The binder covered a largely helical surface of a bacterial cytoplasmic protein, where nonpolar side chains lay between charged ones. It had 90 residues and met the target with its first two helices. Every structure and binding outcome described here was computed, not measured.

Target sequence: MNKDREKVLNRLKRIEGQIRGLQRLVESGAPCVDVITQMSAVTSAMKKTAGVIIVNNMNKCIHEVSENPEVRQKEFQMALMRFIDLS

Starting binder: SVEEIVRAAMGKRMFEILPTLKKEAEKRGWSEEELHRKFMKATRLMKKAYLEVLKEMMGKAGLEEEKQKEIASEKAEKVKRKILDKLLNE

The two are predicted to dock like this:
Amino acid sequence: MNKDREKVLNRLKRIEGQIRGLQRLVESGAPCVDVITQMSAVTSAMKKTAGVIIVNNMNKCIHEVSENPEVRQKEFQMALMRFIDLS
Amino acid sequence: SVEEIVRAAMGKRMFEILPTLKKEAEKRGWSEEELHRKFMKATRLMKKAYLEVLKEMMGKAGLEEEKQKEIASEKAEKVKRKILDKLLNE
């Protein structure tokens, strides 16, 4: 496992903690604004993590290529647009 | 469909932006954090541009598919250059 993968896993672990915190806010009946604010923070952290994955893996996808480099590139292009839709 | 044509053209150009940013990051000495921030801004700019291009292309739904693809490709290329120009001149 390289340092890039470890960084992603650490981000995901932090997000897991944020989701647990969000669960407690909802369970406790916290004000709607507080819940939405926390949910927005979790969503932002997810988007930033996806950005790191994309930046770190794009060169690898091109160079580590399976037997079908054109298909993998197209799949990556589609994933980029789905990511952009979420942003 | 028009949406699929626009999405394919814009996705291709978004894919091309990252290698260009990485090359510029090396030339300009950007940190990994700055490169990441530039890429995230590129995604926000692309989302806005995608919606604008889609709106324009809906008015061209009556054209032949190959003509729609040609026009979408030209618009997507212009968007790519505009995004890169903005990111590289900050």
């Amino acid at each position: 496992m390289n340092k890039d993968r470890e960084k992603v896993l650490n981000r995901l672990k932090r997000i897991e903690g944020q989701i647990r915190g969000l669960q407690r806010l909802v369970e406790s009946g916290a004000p709607c604004v507080d819940v939405i604010t926390q949910m927005s923070a979790v969503t932002s952290a997810m988007k930033k993590t996806a950005g790191v994955i994309i930046v770190n893996n794009m060169n690898k996808c091109i160079h580590e290529v399976s037997e079908n480099p054109e298909v993998r590139q197209k799949e990556f292009q589609m994933a980029l647009m789905r990511f952009i839709d979420l942003s | 469909s028009v949406e699929e044509i626009v999405r394919a053209a814009m996705g291709k150009r978004m894919f091309e932006i990252l290698p260009t940013l990485k090359k510029e990051a090396e030339k300009r000495g950007w940190s990994e954090e700055e490169l990441h921030r530039k890429f995230m801004k590129a995604t926000r700019l692309m989302k806005k541009a995608y919606l604008e291009v889609l709106k324009e292309m809906m008015g061209k739904a009556g054209l032949e598919e190959e003509k729609q693809k040609e026009i979408a490709s030209e618009k997507a290329e212009k968007v790519k250059r505009k995004i890169l120009d903005k990111l590289l001149n900050e």

The target's Ile54, Val55, Met58, Phe76, Leu80, Met81, Phe83 and Ile84 formed the nonpolar surface, with Lys7, Lys48 and Asp85 nearby. Each candidate was compared with the reference, the best design so far.

## Candidate 1: three swaps in helix 2

E32D/F39Y/M46L was expected to hurt binding. In the starting binder, Glu32 formed a salt bridge with the target's Lys7, Phe39 lay against Ile54 and Val55, and Met46 touched Ile84. The candidate could not be placed reliably on the target, so its contacts offered no explanation.

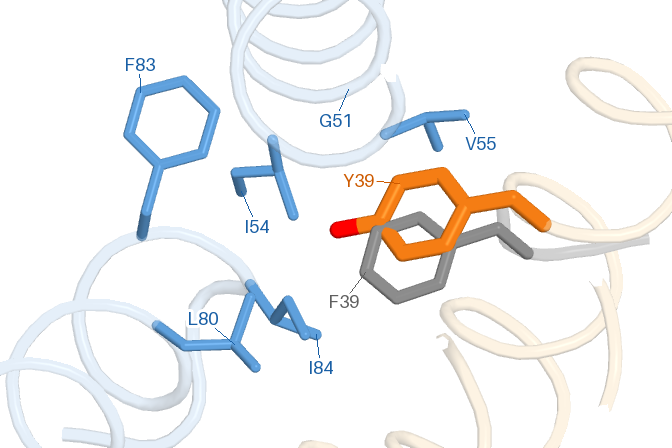
F39Y near the target's Ile54, Val55 and Phe83, with the old side chain gray, the new one orange and target residues blue. Here and below, any dashes link polar atoms that lie close in one sampled model; a bond that most other predictions lack is treated as absent in the text.

## Candidate 2: phenylalanine at 22

K22F left predicted affinity about level. The binder's Lys22 had touched the target's Val55 and hydrogen-bonded to its backbone. Phenylalanine gave up that bond but reached Met58 as well as Val55, while the binder's Thr43 gained a hydrogen bond to Ser87. Gains and losses may have cancelled, and the start remained the reference.

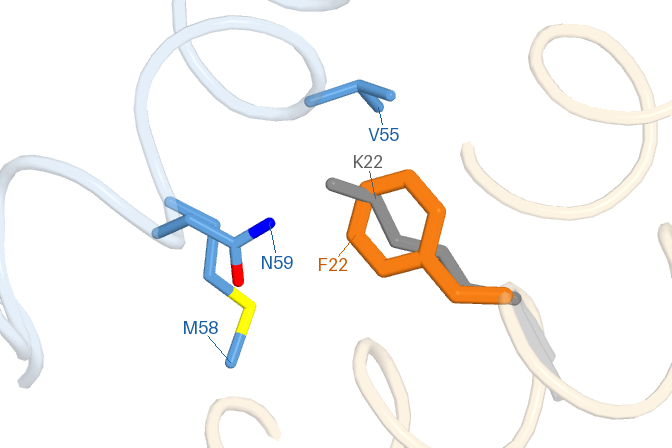
K22F beside the target's Val55, Met58 and Asn59.

## Candidate 3: isoleucine at 19

With P19I, predicted affinity rose. Both side chains rested on the target's Met58, but the binder's other contacts shifted: Leu18 traded Val55 for Phe76, Lys22 reached Met58 and Phe39 reached Phe83. Proline lacks the amide hydrogen that helices use, so replacing it may have let helix 1 settle better. This became the reference.

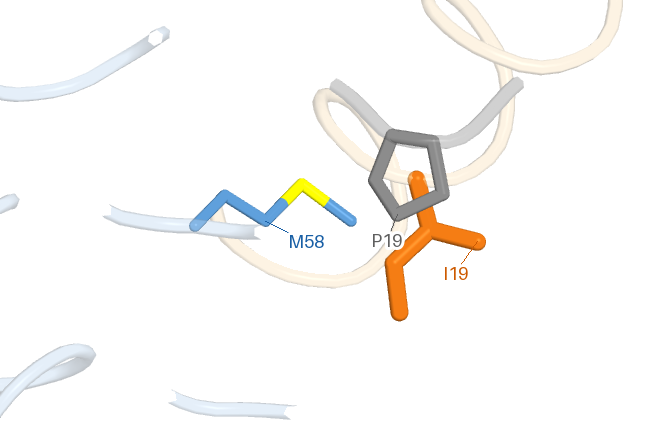
P19I beside the target's Met58.

## Candidate 4: positions 11, 18 and 39

G11T/L18I/F39W was expected to hurt badly. The binder's Gly11 had only grazed the target's Gln77, Leu80 and Met81, Leu18 had met Met58 and Phe76, and Phe39 had lain between Val55 and Phe83. Added bulk and branching may have crowded the interface, but no dependable bound arrangement emerged to test that.

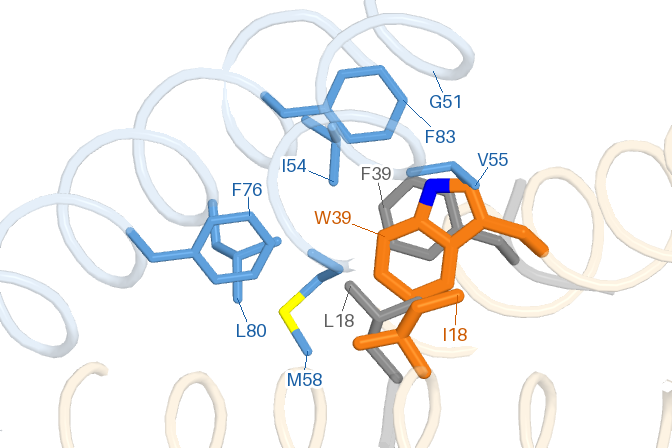
F39W and L18I among the target's Val55, Met58, Phe76 and Phe83.

## Candidate 5: valine at 43

T43V made little difference to predicted affinity and was not kept. Valine, similar in shape to threonine, touched the same target residues, Phe83 and Ile84. The hydroxyl apparently mattered little.

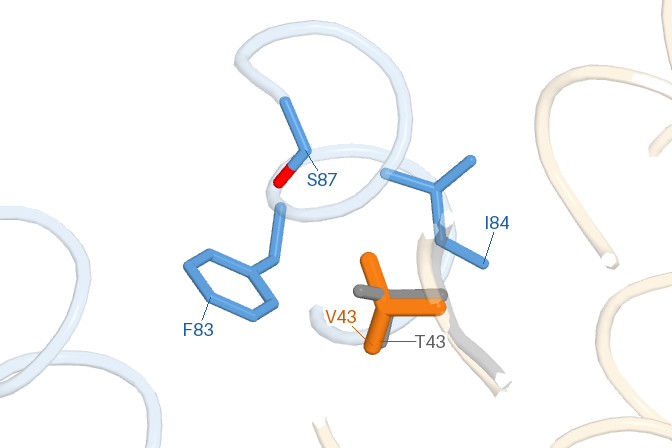
T43V near the target's Phe83, Ile84 and Ser87.

## Candidate 6: alanine at 43

T43A was expected to help, and it entered the reference. Alanine kept the contact with the target's Phe83 and gave up Ile84. Since valine had changed little, the benefit probably came from smaller size or alanine's stronger preference for helices, rather than from removing polarity.

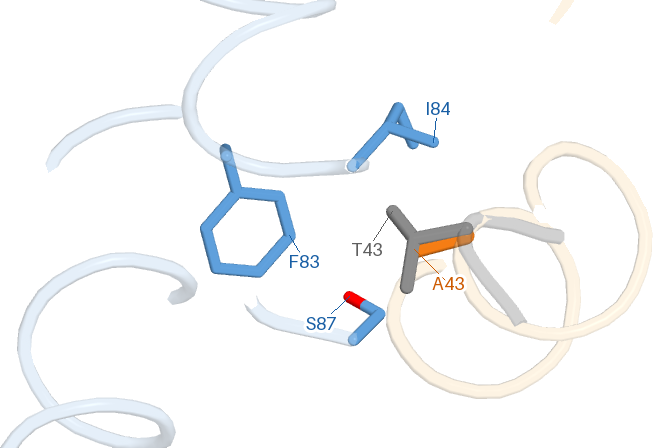
T43A near the target's Phe83, Ile84 and Ser87.

## Candidate 7: positions 7, 22 and 46

Predicted affinity fell sharply with R7M/K22Y/M46Q. The binder's Arg7 had formed a salt bridge with the target's Asp85, whereas methionine touched only Met81. Tyr22 preserved the hydrogen bond to Val55's backbone and the contact with Met58, and Gln46 still met Ile84. The lost charge pair was a plausible cause, though not an isolated one.

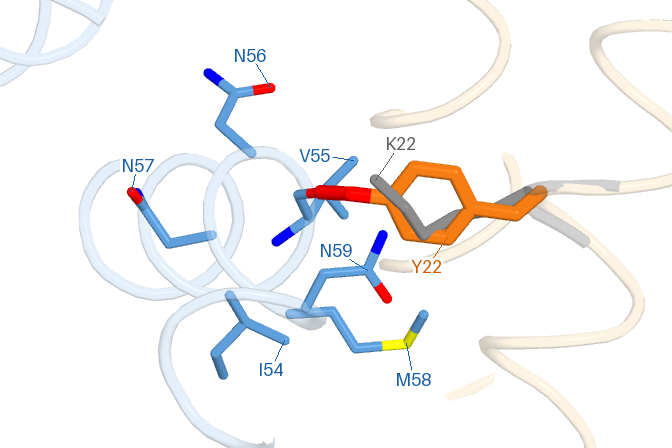
K22Y beside the target's Val55, Met58 and Asn59.

## Candidate 8: lysine at 18

L18K lowered predicted affinity. The binder's Leu18 had nestled against the target's Val55, Met58 and Phe76. Lysine kept Phe76, reached Ile54 and hydrogen-bonded to Asn57, but Met58 lost contact with binder positions 18, 19 and 22. The new bond apparently could not repay that loss of nonpolar packing.

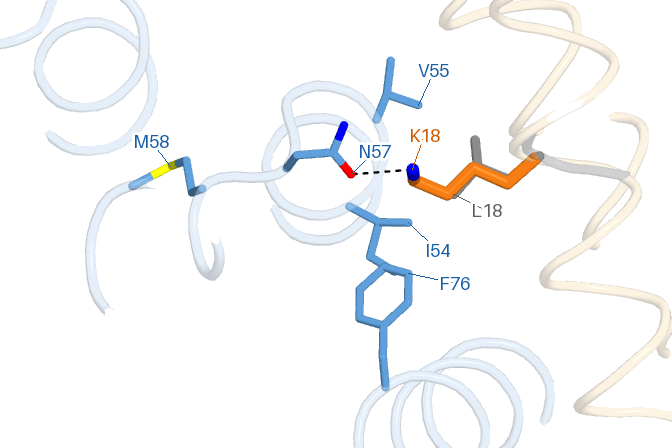
L18K among the target's Ile54, Asn57, Met58 and Phe76.

## Candidate 9: tryptophan at 18

L18W was expected to hurt severely. Tryptophan retained the target's Val55 and Met58 but lost Phe76. The binder's Phe15 also came away from Phe76 and Gln77, and Ile19 from Met58. The large ring probably displaced its neighbours, suggesting that this site needed the right size as well as nonpolar character.

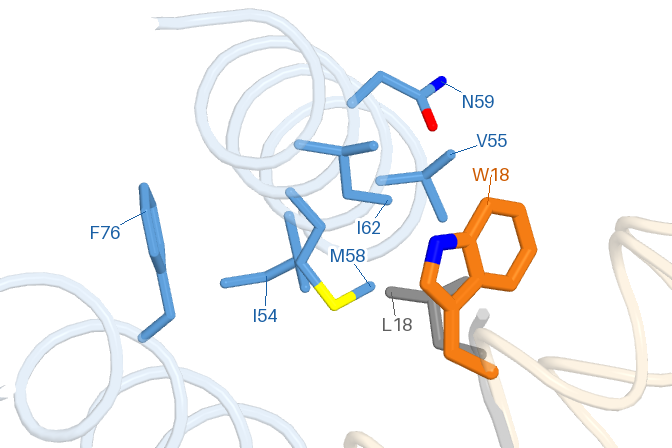
L18W among the target's Val55, Met58 and Phe76.

## Candidate 10: tryptophan at 39

Predicted affinity held steady with F39W, so the reference kept phenylalanine. Tryptophan preserved contacts with the target's Gly51, Ile54, Val55 and Phe83 and added Leu80. This site seemed to accommodate a larger ring without rewarding it.

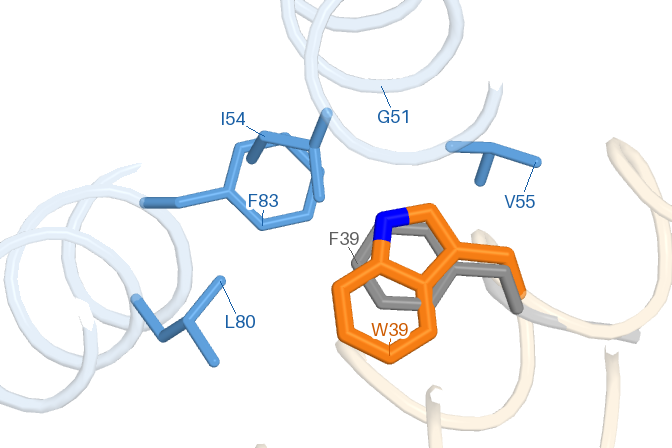
F39W among the target's Gly51, Ile54, Val55, Leu80 and Phe83.

## Candidate 11: positions 15, 18 and 39

F15M/L18F/F39W brought a large fall in predicted affinity. Binder position 15 lost the target's Met58, position 18 exchanged Val55 and Phe76 for Ile54, and Trp39 touched only Val55 and Met58. The binder's Lys22 also lost its hydrogen bond to Val55. Because F39W alone had been neutral, the helix 1 swaps, or their combination with it, were probably responsible.

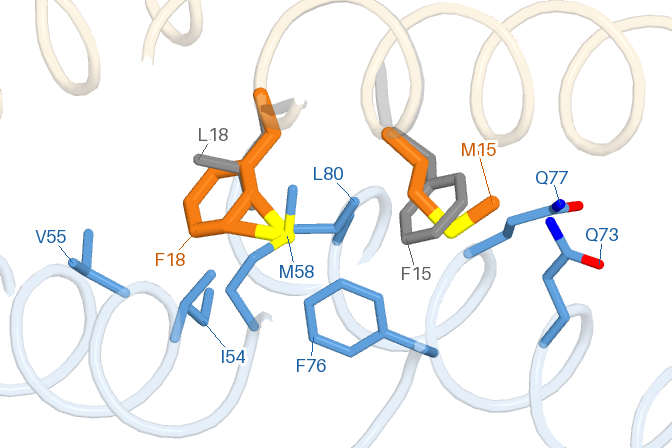
F15M and L18F among the target's Ile54, Met58, Phe76 and Leu80.

## Candidate 12: proline at 15

F15P was expected to hurt greatly. The binder's Phe15 had spanned the target's Met58, Ile62, Gln73, Phe76, Gln77 and Leu80, of which proline retained only Leu80. Neighbouring binder residues lost contacts too, including Met10 with Met81 and Leu18 with Phe76. Proline likely both emptied a broad site and distorted the helix.

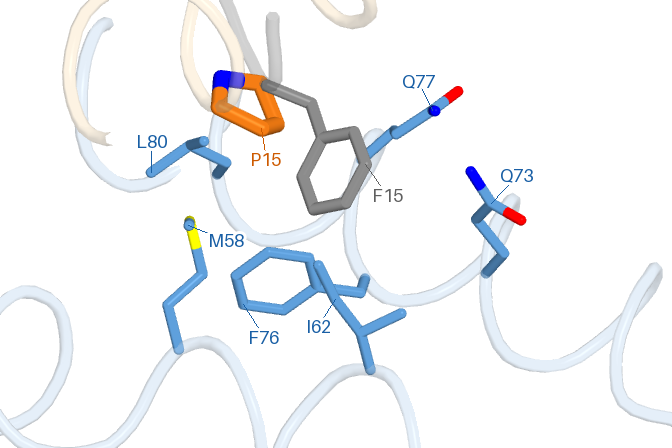
F15P facing the target's Met58, Ile62, Phe76 and Leu80.

## Candidate 13: positions 10, 22 and 36

M10V/K22M/H36L raised predicted affinity and became the reference. The binder's Val10 still touched the target's Met81. Met22 surrendered the hydrogen bond to Val55 but stretched across Met58, Asn59 and Ile62. Leu36 lay against Lys48, Gly51 and Val52, where histidine had met Val52 and Val55.

Elsewhere, the binder's Glu33 gained a salt bridge to Lys48, Arg7 touched Met81, and Glu32 no longer sat close to the like-charged Asp4. Better packing and charge pairing may both have contributed, but no single swap could be credited.

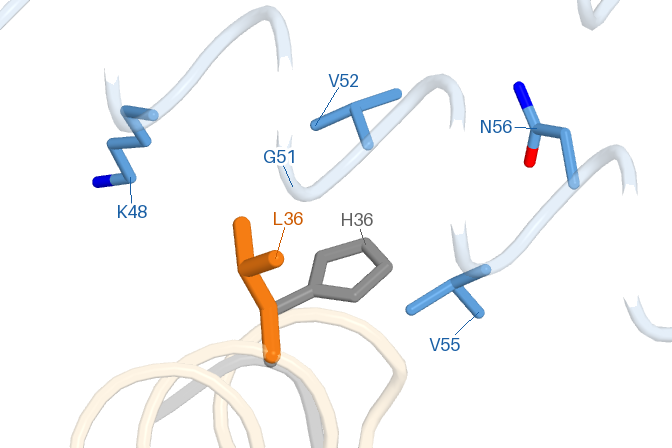
H36L beside the target's Lys48, Gly51, Val52 and Val55.

## Candidate 14: tryptophan at 40

With M40W, predicted affinity fell. The binder's Met40 had rested on the target's Lys47 and Lys48. Tryptophan hydrogen-bonded to Lys47's backbone and reached Phe83, Leu86 and Ser87, but the binder's Glu33 lost its salt bridge and Leu18 left Phe76. The ring seemed to gain local contact by disturbing the wider fit.

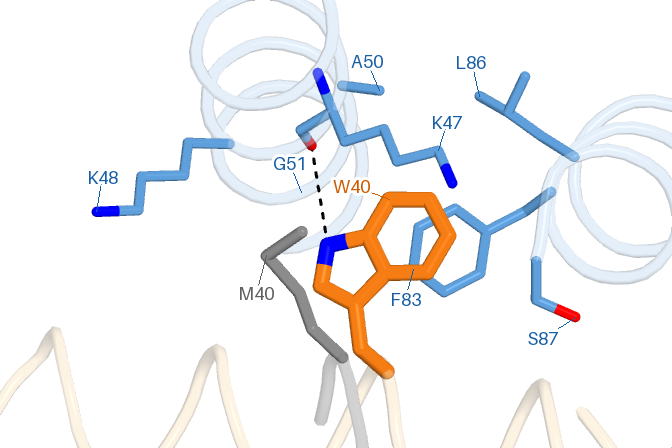
M40W among the target's Lys47, Lys48, Phe83, Leu86 and Ser87.

## Candidate 15: positions 40, 50 and 79

M40W/Y50R/V79A was expected to hurt substantially. Trp40 touched the target's Lys47, Gly51 and Phe83, and again the binder's Glu33 lost Lys48 and Leu18 lost Phe76. Arg50 traded tyrosine's contact with Met81 for a salt bridge to Asp85. Binder position 79 had no lasting target contact in either form, so any effect there was presumably indirect.

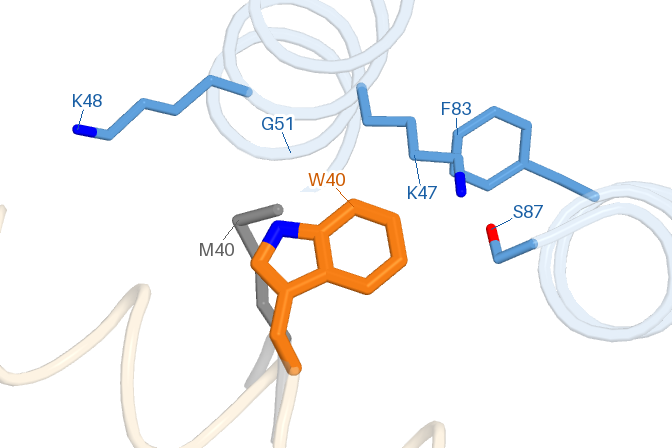
M40W near the target's Lys47, Gly51 and Phe83.

## Candidate 16: arginine at 50

Y50R alone reduced predicted affinity. The binder's Tyr50 had leaned on the target's Met81, whereas arginine only brushed Met81 and Asp85, this time without a salt bridge. A flexible, charged chain was apparently a poor substitute for a ring against methionine.

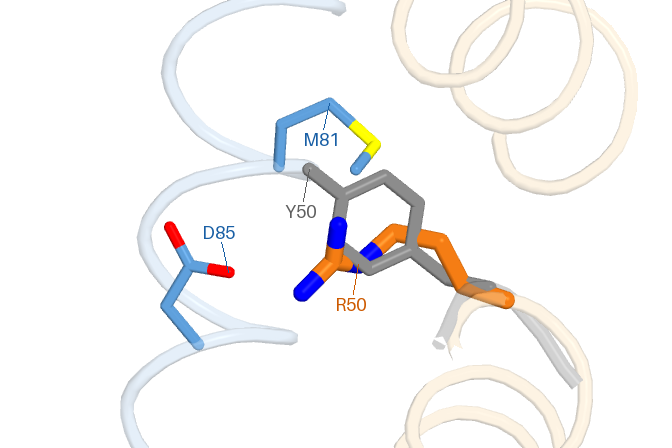
Y50R near the target's Met81 and Asp85.

## Candidate 17: leucine at 7

Predicted affinity fell steeply with R7L. Leucine kept the target's Met81 and added Met78, but could not replace arginine's salt bridge to Asp85. The binder's Glu33 also parted from Lys48. Together with candidate 7, this suggested that nonpolar contact could not stand in for the charge here.

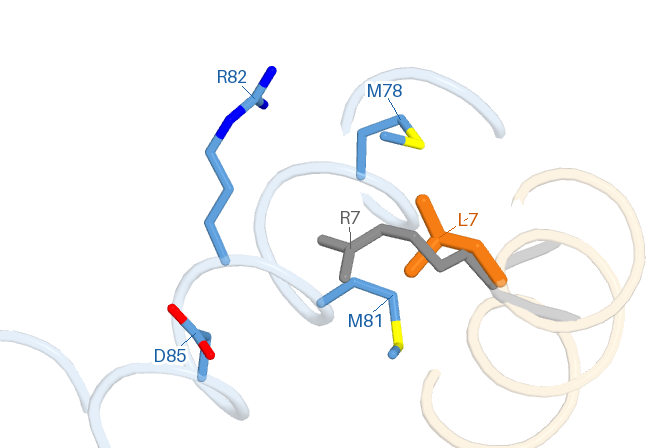
R7L among the target's Met78, Met81 and Asp85.

## What the predictions favor

The best design was candidate 13, carrying M10V/P19I/K22M/H36L/T43A. Its interface was modelled with confidence, and its predicted affinity was far above that of the start.

Final binder: SVEEIVRAAVGKRMFEILITLMKEAEKRGWSEEELLRKFMKAARLMKKAYLEVLKEMMGKAGLEEEKQKEIASEKAEKVKRKILDKLLNE

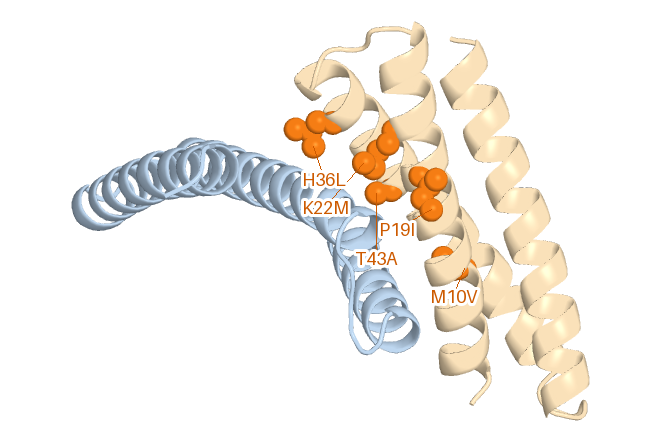
The final complex, with the target pale blue, the binder pale orange and side chains that differ from the start as orange spheres.

The predictions favored a closely fitted nonpolar core: the binder's Phe15 and Leu18 against the target's Met58 and Phe76, Ile19 on Met58, and phenylalanine or tryptophan at 39 against Ile54, Val55 and Phe83. Position 43 did best with a small side chain beside Phe83, and position 50 with tyrosine on Met81. Val10, Met22 and Leu36 were favored as a group.

Around that core, the binder's Arg7 paired with the target's Asp85, while Glu32 and Glu33 paired with Lys7 and Lys48, although the glutamates were never tested singly. The predictions argued against removing the charge at 7, placing proline at 15 or 19, putting lysine at 18 or arginine at 50, and forcing tryptophan into 18 or 40.